Researcher: The site on this Cystatin domain-containing protein from Teleostei spans a helix, a strand and nearby loops, mixing charged, polar and hydrophobic groups. A nanobody has to cover the greasy parts without leaving buried polar atoms short of partners.

The target is: MAAADPAPAAPVATEDVDPNDPEVQACASFALESFSHFRQDPHLYSITKFYSVKRANIGGGQYDMDVEVTKAQPTTEEQAERDSSHTLTSPEAQVFRCQFVVLSVPWKNQRVLIQSTCTPVQQ

The starting nanobody is: QLQLVESGGGLVQAGGSMRLSCAASRNIINLIGGWHRQAPGKQRELVAKIGNIFASYADSVKGRFTISRDNTKNTVYLQMNSLKVEDTAVYYCAAQDGITGKIYWGQGTQVTVSS

Backbone model:
């Protein structure tokens, strides 16, 4: 009799993590930089909201971040005010809902972007 | 609080080169550095940006401009080669917090390219 069927891979424990955790911030910054680069987009992006952050015990942590990303115009408040003096419609910052999955390997000072999925938010 | 101070602008002939520097008052390791420019009568536009991993450029400057950073000196550089008259603008250093979206701006430095 086989000792048992081959055990299925143990489920990896997942926990909610505070977005202010320093490693979450570093993974989010890494994901955003990578996202911008692969789009070859000169616009500036920021994360304006964290909907959820989950960590699985894989490596130094695998972080699944559900976030709002805002694409800023390349203009400042002052510049936008000057440029819109005759009420021309200018592009507003665009908003995306993104899922970023990042594997942390802190003993190598490395991070790996596993997934980067973003969809525009209507409105 | 972050302060940015640009240097290196001035007058240069077309085809020439110029290097801009932007010194920050504290470390910039978790910020996206950038250079923007505003020509007379135009909107300010992003010219180049640089994080810790990647740099990217506006199409109009690719192959001619190079952005770099030295985190030990808290400084971002823009090397501008093969300058054209249409590169004439006020160039602004920027640093952006990738999480909060706050952008810190330098005072601007004039670059004038003569024909």
């Amino acid at each position: 009799m086989a000792a048992a069927d081959p055990a299925p891979a143990a489920p990896v424990a997942t926990e909610d993590v505070d977005p202010n955790d320093p490693e979450v911030q570093a993974c989010a910054s890494f994901a955003l930089e990578s996202f911008s680069h692969f789009r070859q987009d000169p616009h500036l992006y920021s994360i304006t909201k964290f909907y959820s952050v989950k960590r699985a015990n894989i490596g130094g942590g695998q972080y699944d971040m559900d976030v709002e990303v805002t694409k800023a115009q390349p203009t400042t408040e002052e510049q936008a005010e000057r440029d819109s003096s005759h009420t021309l419609t200018s592009p507003e910052a665009q908003v995306f809902r993104c899922q970023f999955v990042v594997l942390s390997v802190p003993w190598k000072n490395q991070r790996v972007l596993i997934q980067s999925t973003c969809t525009p938010v209507q409105q | 609080q972050l302060q940015l101070v640009e240097s290196g602008g001035g007058l240069v002939q077309a085809g020439g080169s110029m290097r801009l520097s932007c010194a920050a008052s504290r470390n910039i390791i978790n910020l996206i550095g950038g250079w923007h420019r505003q020509a007379p009568g135009k909107q300010r536009e992003l010219v180049a940006k640089i994080g810790n991993i990647f740099a990217s450029y506006a199409d109009s400057v690719k192959g001619r401009f190079t952005i770099s950073r030295d985190n030990t000196k808290n400084t971002v550089y823009l090397q501008m080669n093969s300058l054209k008259v249409e590169d004439t603008a006020v160039y602004y250093c920027a640093a952006q917090d990738g999480i909060t979206g706050k952008i810190y701006w330098g005072q601007g430095t004039q670059v004038t390219v003569s024909s």

Modeller: The structures are predictions, and every change in binding is computed from them rather than measured. Numbering is sequential along each chain, not an antibody scheme. Each variant is built on, and compared with, the baseline, meaning the best design so far.

Researcher: What does Q96F do in the binder's CDR3?

Modeller: It gives a far better predicted binder and becomes the baseline. Glutamine rests against target L44, while phenylalanine reaches Y45 too, plausibly a better match for those hydrophobic side chains. The pose also shifts, bringing binder I32 against target E33 and binder F54 against target F38.

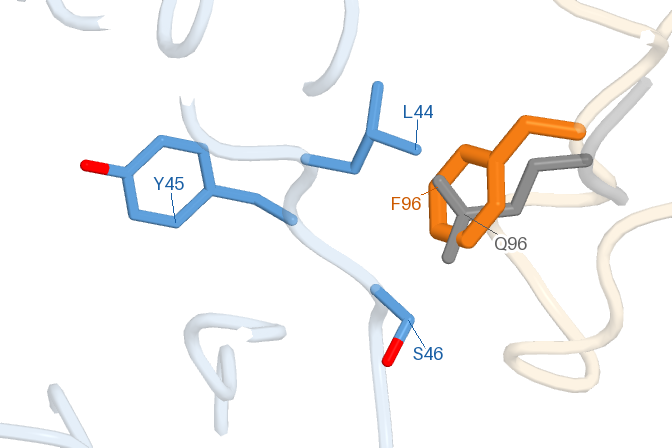
Q96F beside target L44, Y45 and S46, with the old side chain gray, the new one orange and target residues blue. Dashes in these pictures mark polar contacts in a single prediction; the text counts only contacts that most of the models share.

Researcher: And I53W, in CDR2?

Modeller: That variant is inferior by the score. Tryptophan keeps isoleucine's packing against target F30 and E33 and adds S34 and H37. However, binder F54 loses its backbone hydrogen bond to E33 and its contact with S34, so the larger ring may gain at its neighbour's expense.

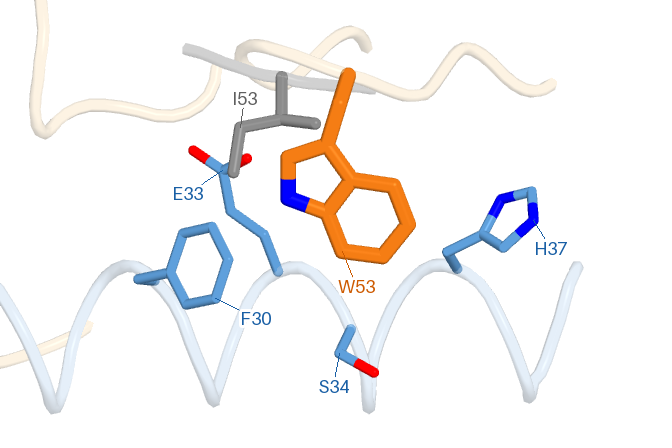
I53W with target F30, E33, S34 and H37.

Researcher: What about F54L next door?

Modeller: It is predicted to be strongly deleterious. Leucine retains the backbone bond to target E33 and contact with E33, S34 and H37, but misses F38. A broad ring probably covers this helix face better.

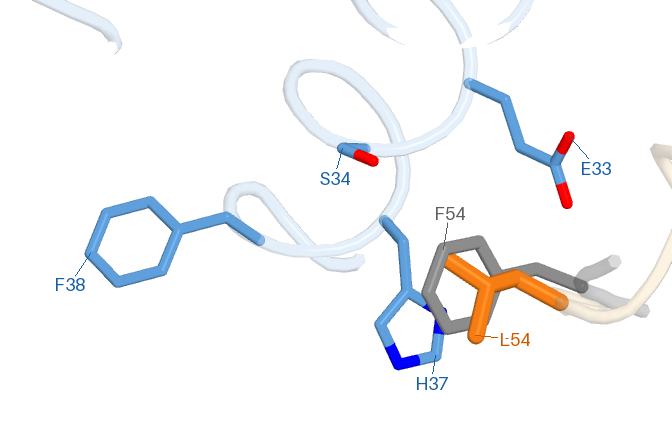
F54L beside target E33, S34, H37 and F38.

Researcher: How does F54R fare?

Modeller: It is a poorer predicted binder. Arginine hydrogen-bonds to target H37 but gives up packing against E33, S34 and F38. The pose moves, and binder K49 loses its hydrogen bond to target S36. The new polar contact apparently cannot repay those losses.

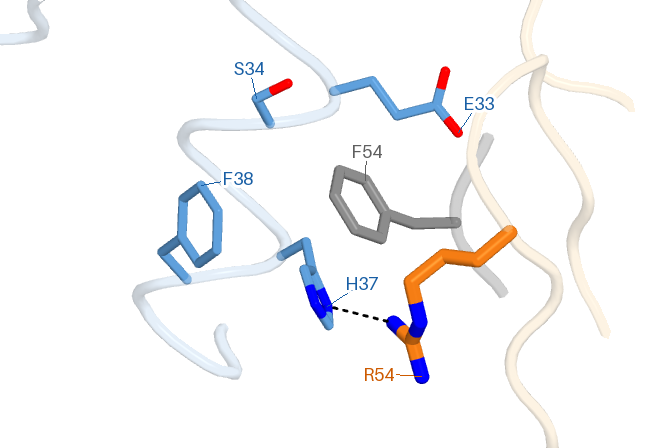
F54R with target E33, S34, H37 and F38.

Researcher: What happens with S56Y, also in CDR2?

Modeller: This replacement is predicted to be beneficial, and joins Q96F in the baseline. Serine has no stable contact, whereas tyrosine lies against the target loop at D41 and P42, presumably thanks to its reach. Binder L46 also meets P42 and binder N30 settles against target S29, although binder F54 leaves target F38.

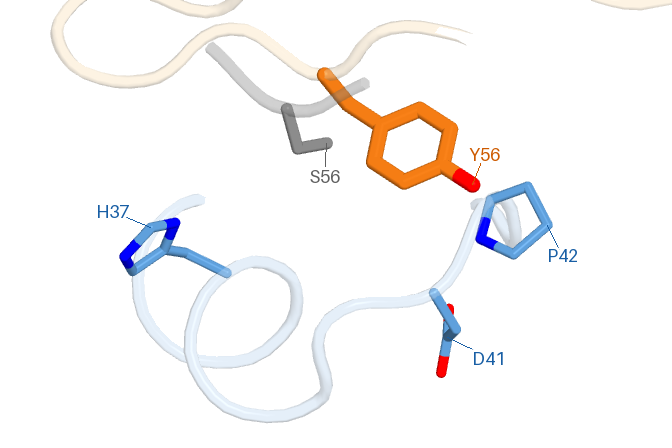
S56Y near target H37, D41 and P42.

Researcher: And G51A, in the same binder loop?

Modeller: By the score, it is far inferior. Glycine only grazes target E33. Alanine presses against it, and binder I53 and F54 both lose their backbone hydrogen bonds to that glutamate. Even a methyl group seems to crowd the arrangement.

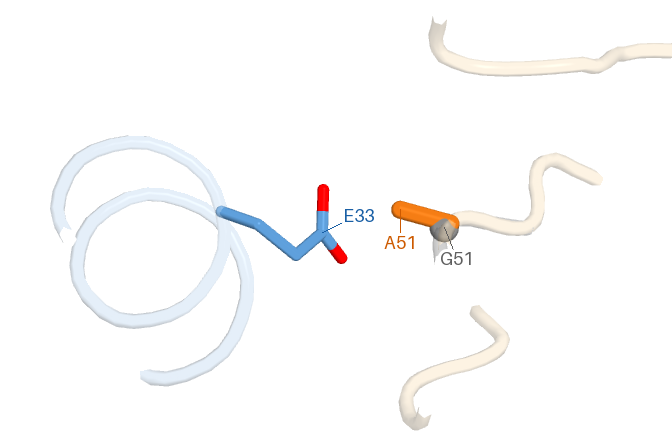
G51A at target E33, with the old binder laid onto the new pose.

Researcher: What does I99T do in CDR3?

Modeller: It makes a poorer predicted binder. Isoleucine touches target Q25, A28 and F50, while threonine keeps only Q25, adding a hydrogen bond to it. The lost hydrophobic contact likely outweighs a bond that must compete with water.

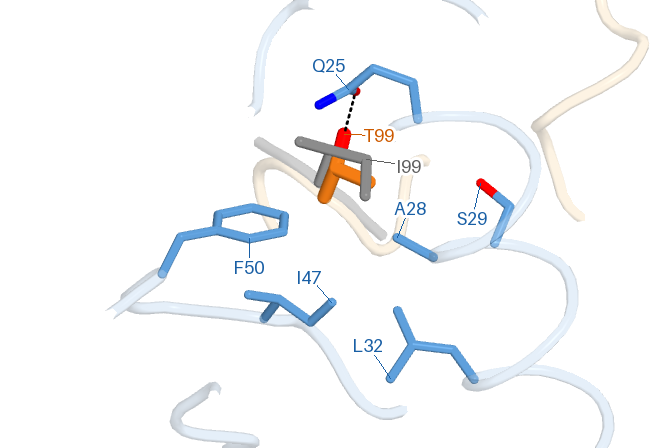
I99T among target Q25, A28, I47 and F50.

Researcher: How about the adjacent G98F?

Modeller: That is predicted to be highly deleterious. The backbone-to-backbone hydrogen bond with target I47 survives, and the ring adds contact with target S29, L32 and E33. But the pose shifts: binder N30 loses its packing and backbone bond to S29, though it forms another hydrogen bond there, and binder L46 leaves target P42. Making room for the ring may unseat the binder.

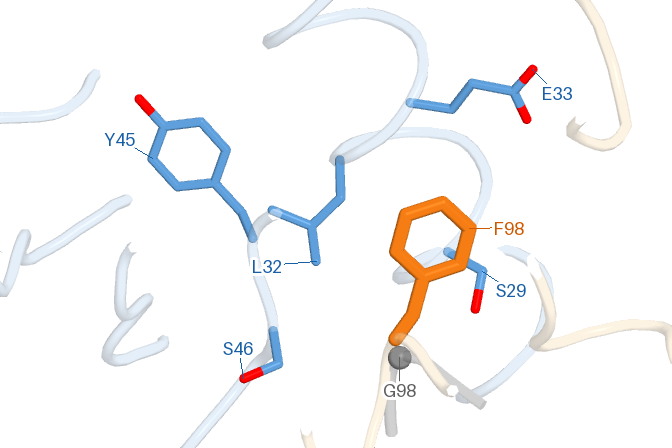
G98F beside target S29, L32, E33 and Y45.

Researcher: What does F54L do now that the binder carries Y56?

Modeller: It is far inferior by the score here too. Phenylalanine contacts target E33 and H37, but leucine keeps only H37 and loses the backbone bond to E33. This baseline already lacks the contact with target F38, so losing that cannot be the general explanation.

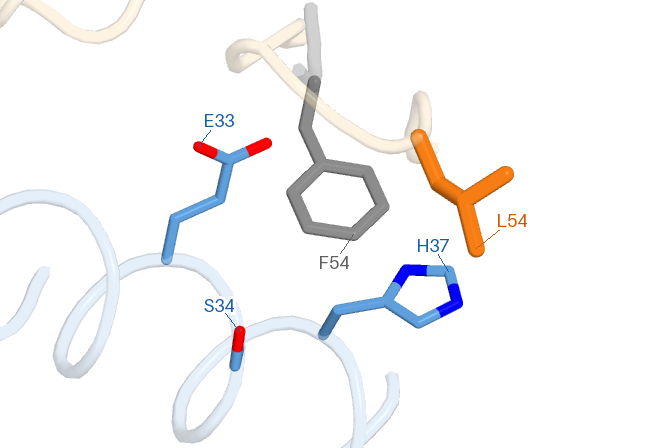
F54L with target E33, S34 and H37.

Researcher: And G51Y in CDR2?

Modeller: The variant is a much poorer predicted binder. Unlike glycine, tyrosine spreads over target S29, F30 and E33, and hydrogen-bonds to the F30 backbone. Meanwhile binder N52 loses its backbone bond to E33, and binder I53 comes off F30. The new contacts seem to displace more valuable ones.

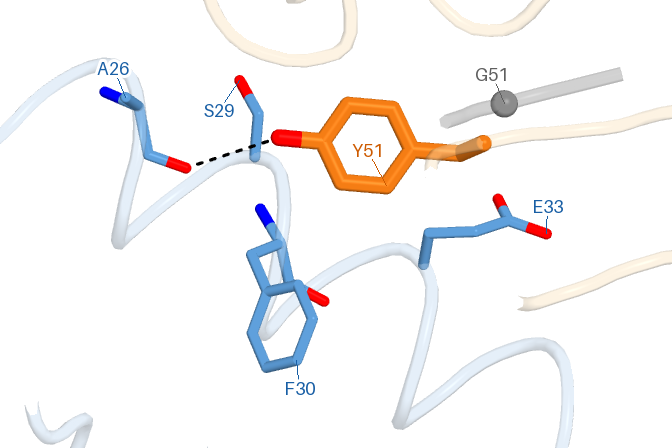
G51Y near target A26, S29, F30 and E33.

Researcher: What comes of F96S in CDR3?

Modeller: It is predicted to be strongly deleterious. Serine hydrogen-bonds to the backbone of target Y45, but the ring's packing against L44 and Y45 disappears. That suggests hydrophobic coverage is what this position contributes.

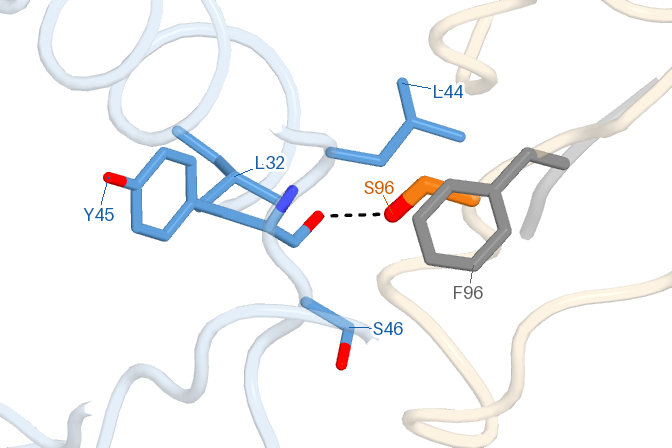
F96S beside target L32, L44, Y45 and S46.

Researcher: How does I99L compare?

Modeller: It is superior by the score and is carried into the baseline. Leucine keeps target Q25 and A28 and trades F50 for I47, the residue whose backbone pairs with binder G98. The two side chains are isomers, so the benefit probably comes from shape.

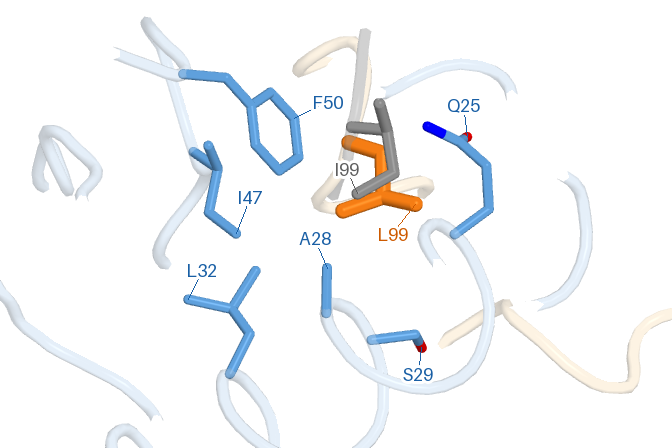
I99L among target Q25, A28, I47 and F50.

Researcher: What about G51A on this baseline?

Modeller: Again it yields a far poorer predicted binder. Alanine turns a glancing contact with target E33 into packing, while binder I32 loses touch with E33. Binder I53 loses both its backbone bond to E33 and its contact with target F30, consistent with crowding.

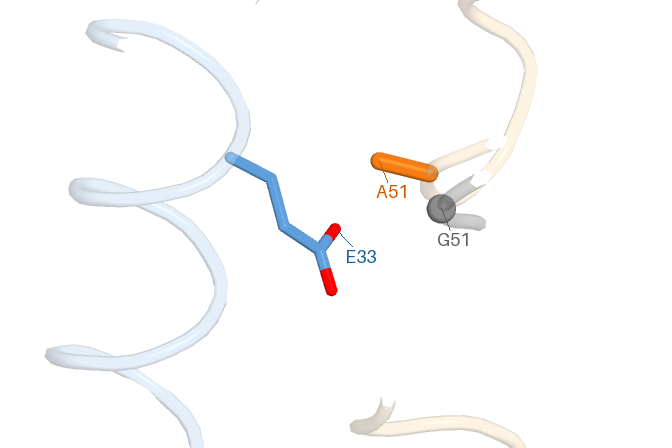
G51A next to target E33.

Researcher: And G51R, placing a positive charge near that glutamate?

Modeller: It is far inferior by the score. The prediction settles on no reliable binding arrangement, so contacts cannot explain the result. Lack of room would fit alanine, tyrosine and arginine alike, but that is an inference.

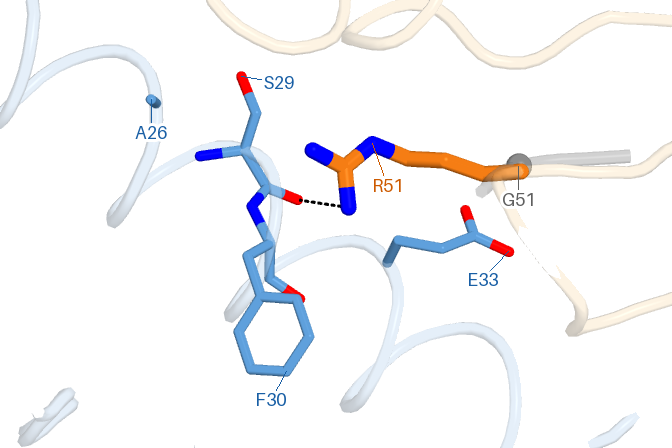
G51R with target A26, S29, F30 and E33.

Researcher: What does I32R do in CDR1?

Modeller: The replacement is predicted to be deleterious. Isoleucine sits against target E33, whereas arginine merely brushes target S36, and no salt bridge appears. Binder F96 also loses a contact it has in the baseline with target A72. An opposite charge nearby seems little use without the geometry to pair it.

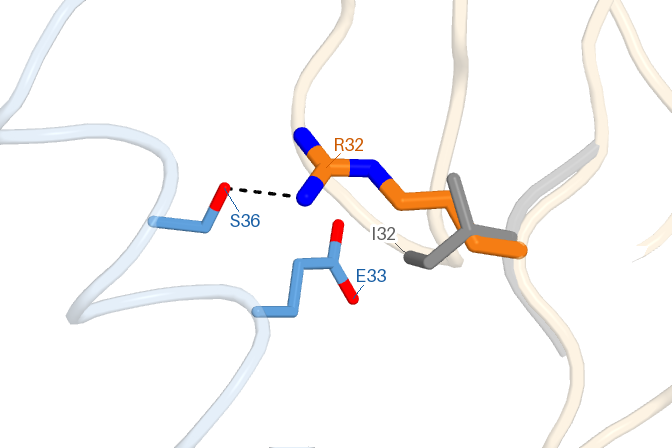
I32R beside target E33 and S36.

Researcher: And F96L in CDR3?

Modeller: That is a much poorer predicted binder. Phenylalanine spans target L44, Y45 and A72, but leucine reaches only L44, and binder N30 loses its backbone bond to target S29. Hydrophobicity alone appears insufficient without the ring's size and flatness.

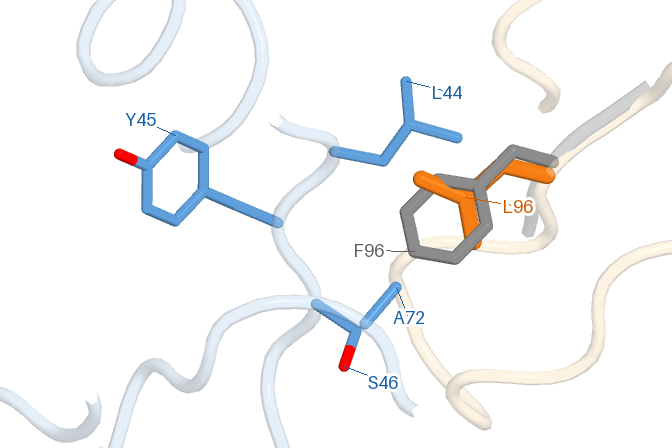
F96L with target L44, Y45, S46 and A72.

Researcher: Which design is best overall?

Modeller: The one combining Q96F, S56Y and I99L. It is a far better predicted binder than the start, and its interface is modelled with confidence.

Its sequence is: QLQLVESGGGLVQAGGSMRLSCAASRNIINLIGGWHRQAPGKQRELVAKIGNIFAYYADSVKGRFTISRDNTKNTVYLQMNSLKVEDTAVYYCAAFDGLTGKIYWGQGTQVTVSS

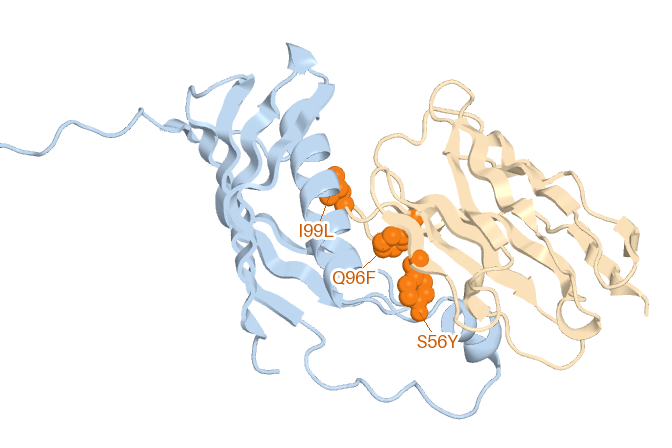
The whole final complex, with the target pale blue, the binder pale orange and side chains that differ from the start as orange spheres.

Researcher: So what does this target want from a binder?

Modeller: The predictions favor aromatic rings at three binder positions: F96 over target L44, Y45 and A72, F54 along the target helix at E33, S34 and H37, and Y56 against the target loop from Q40 to P42. They favor aliphatic side chains elsewhere, with binder L99 on target Q25, A28 and I47, binder I53 on target F30 and E33, and binder I32 on E33.

Backbone atoms supply much of the modelled polar recognition: binder residues 52 to 54 hydrogen-bond to target E33, and binder G98 pairs with target I47. Glycine is preferred at binder positions 51 and 98, though only phenylalanine is compared at 98. The predictions disfavor added bulk at those two positions, arginine at 32, 51 or 54, and trading well-fitted hydrophobic packing for a new hydrogen bond.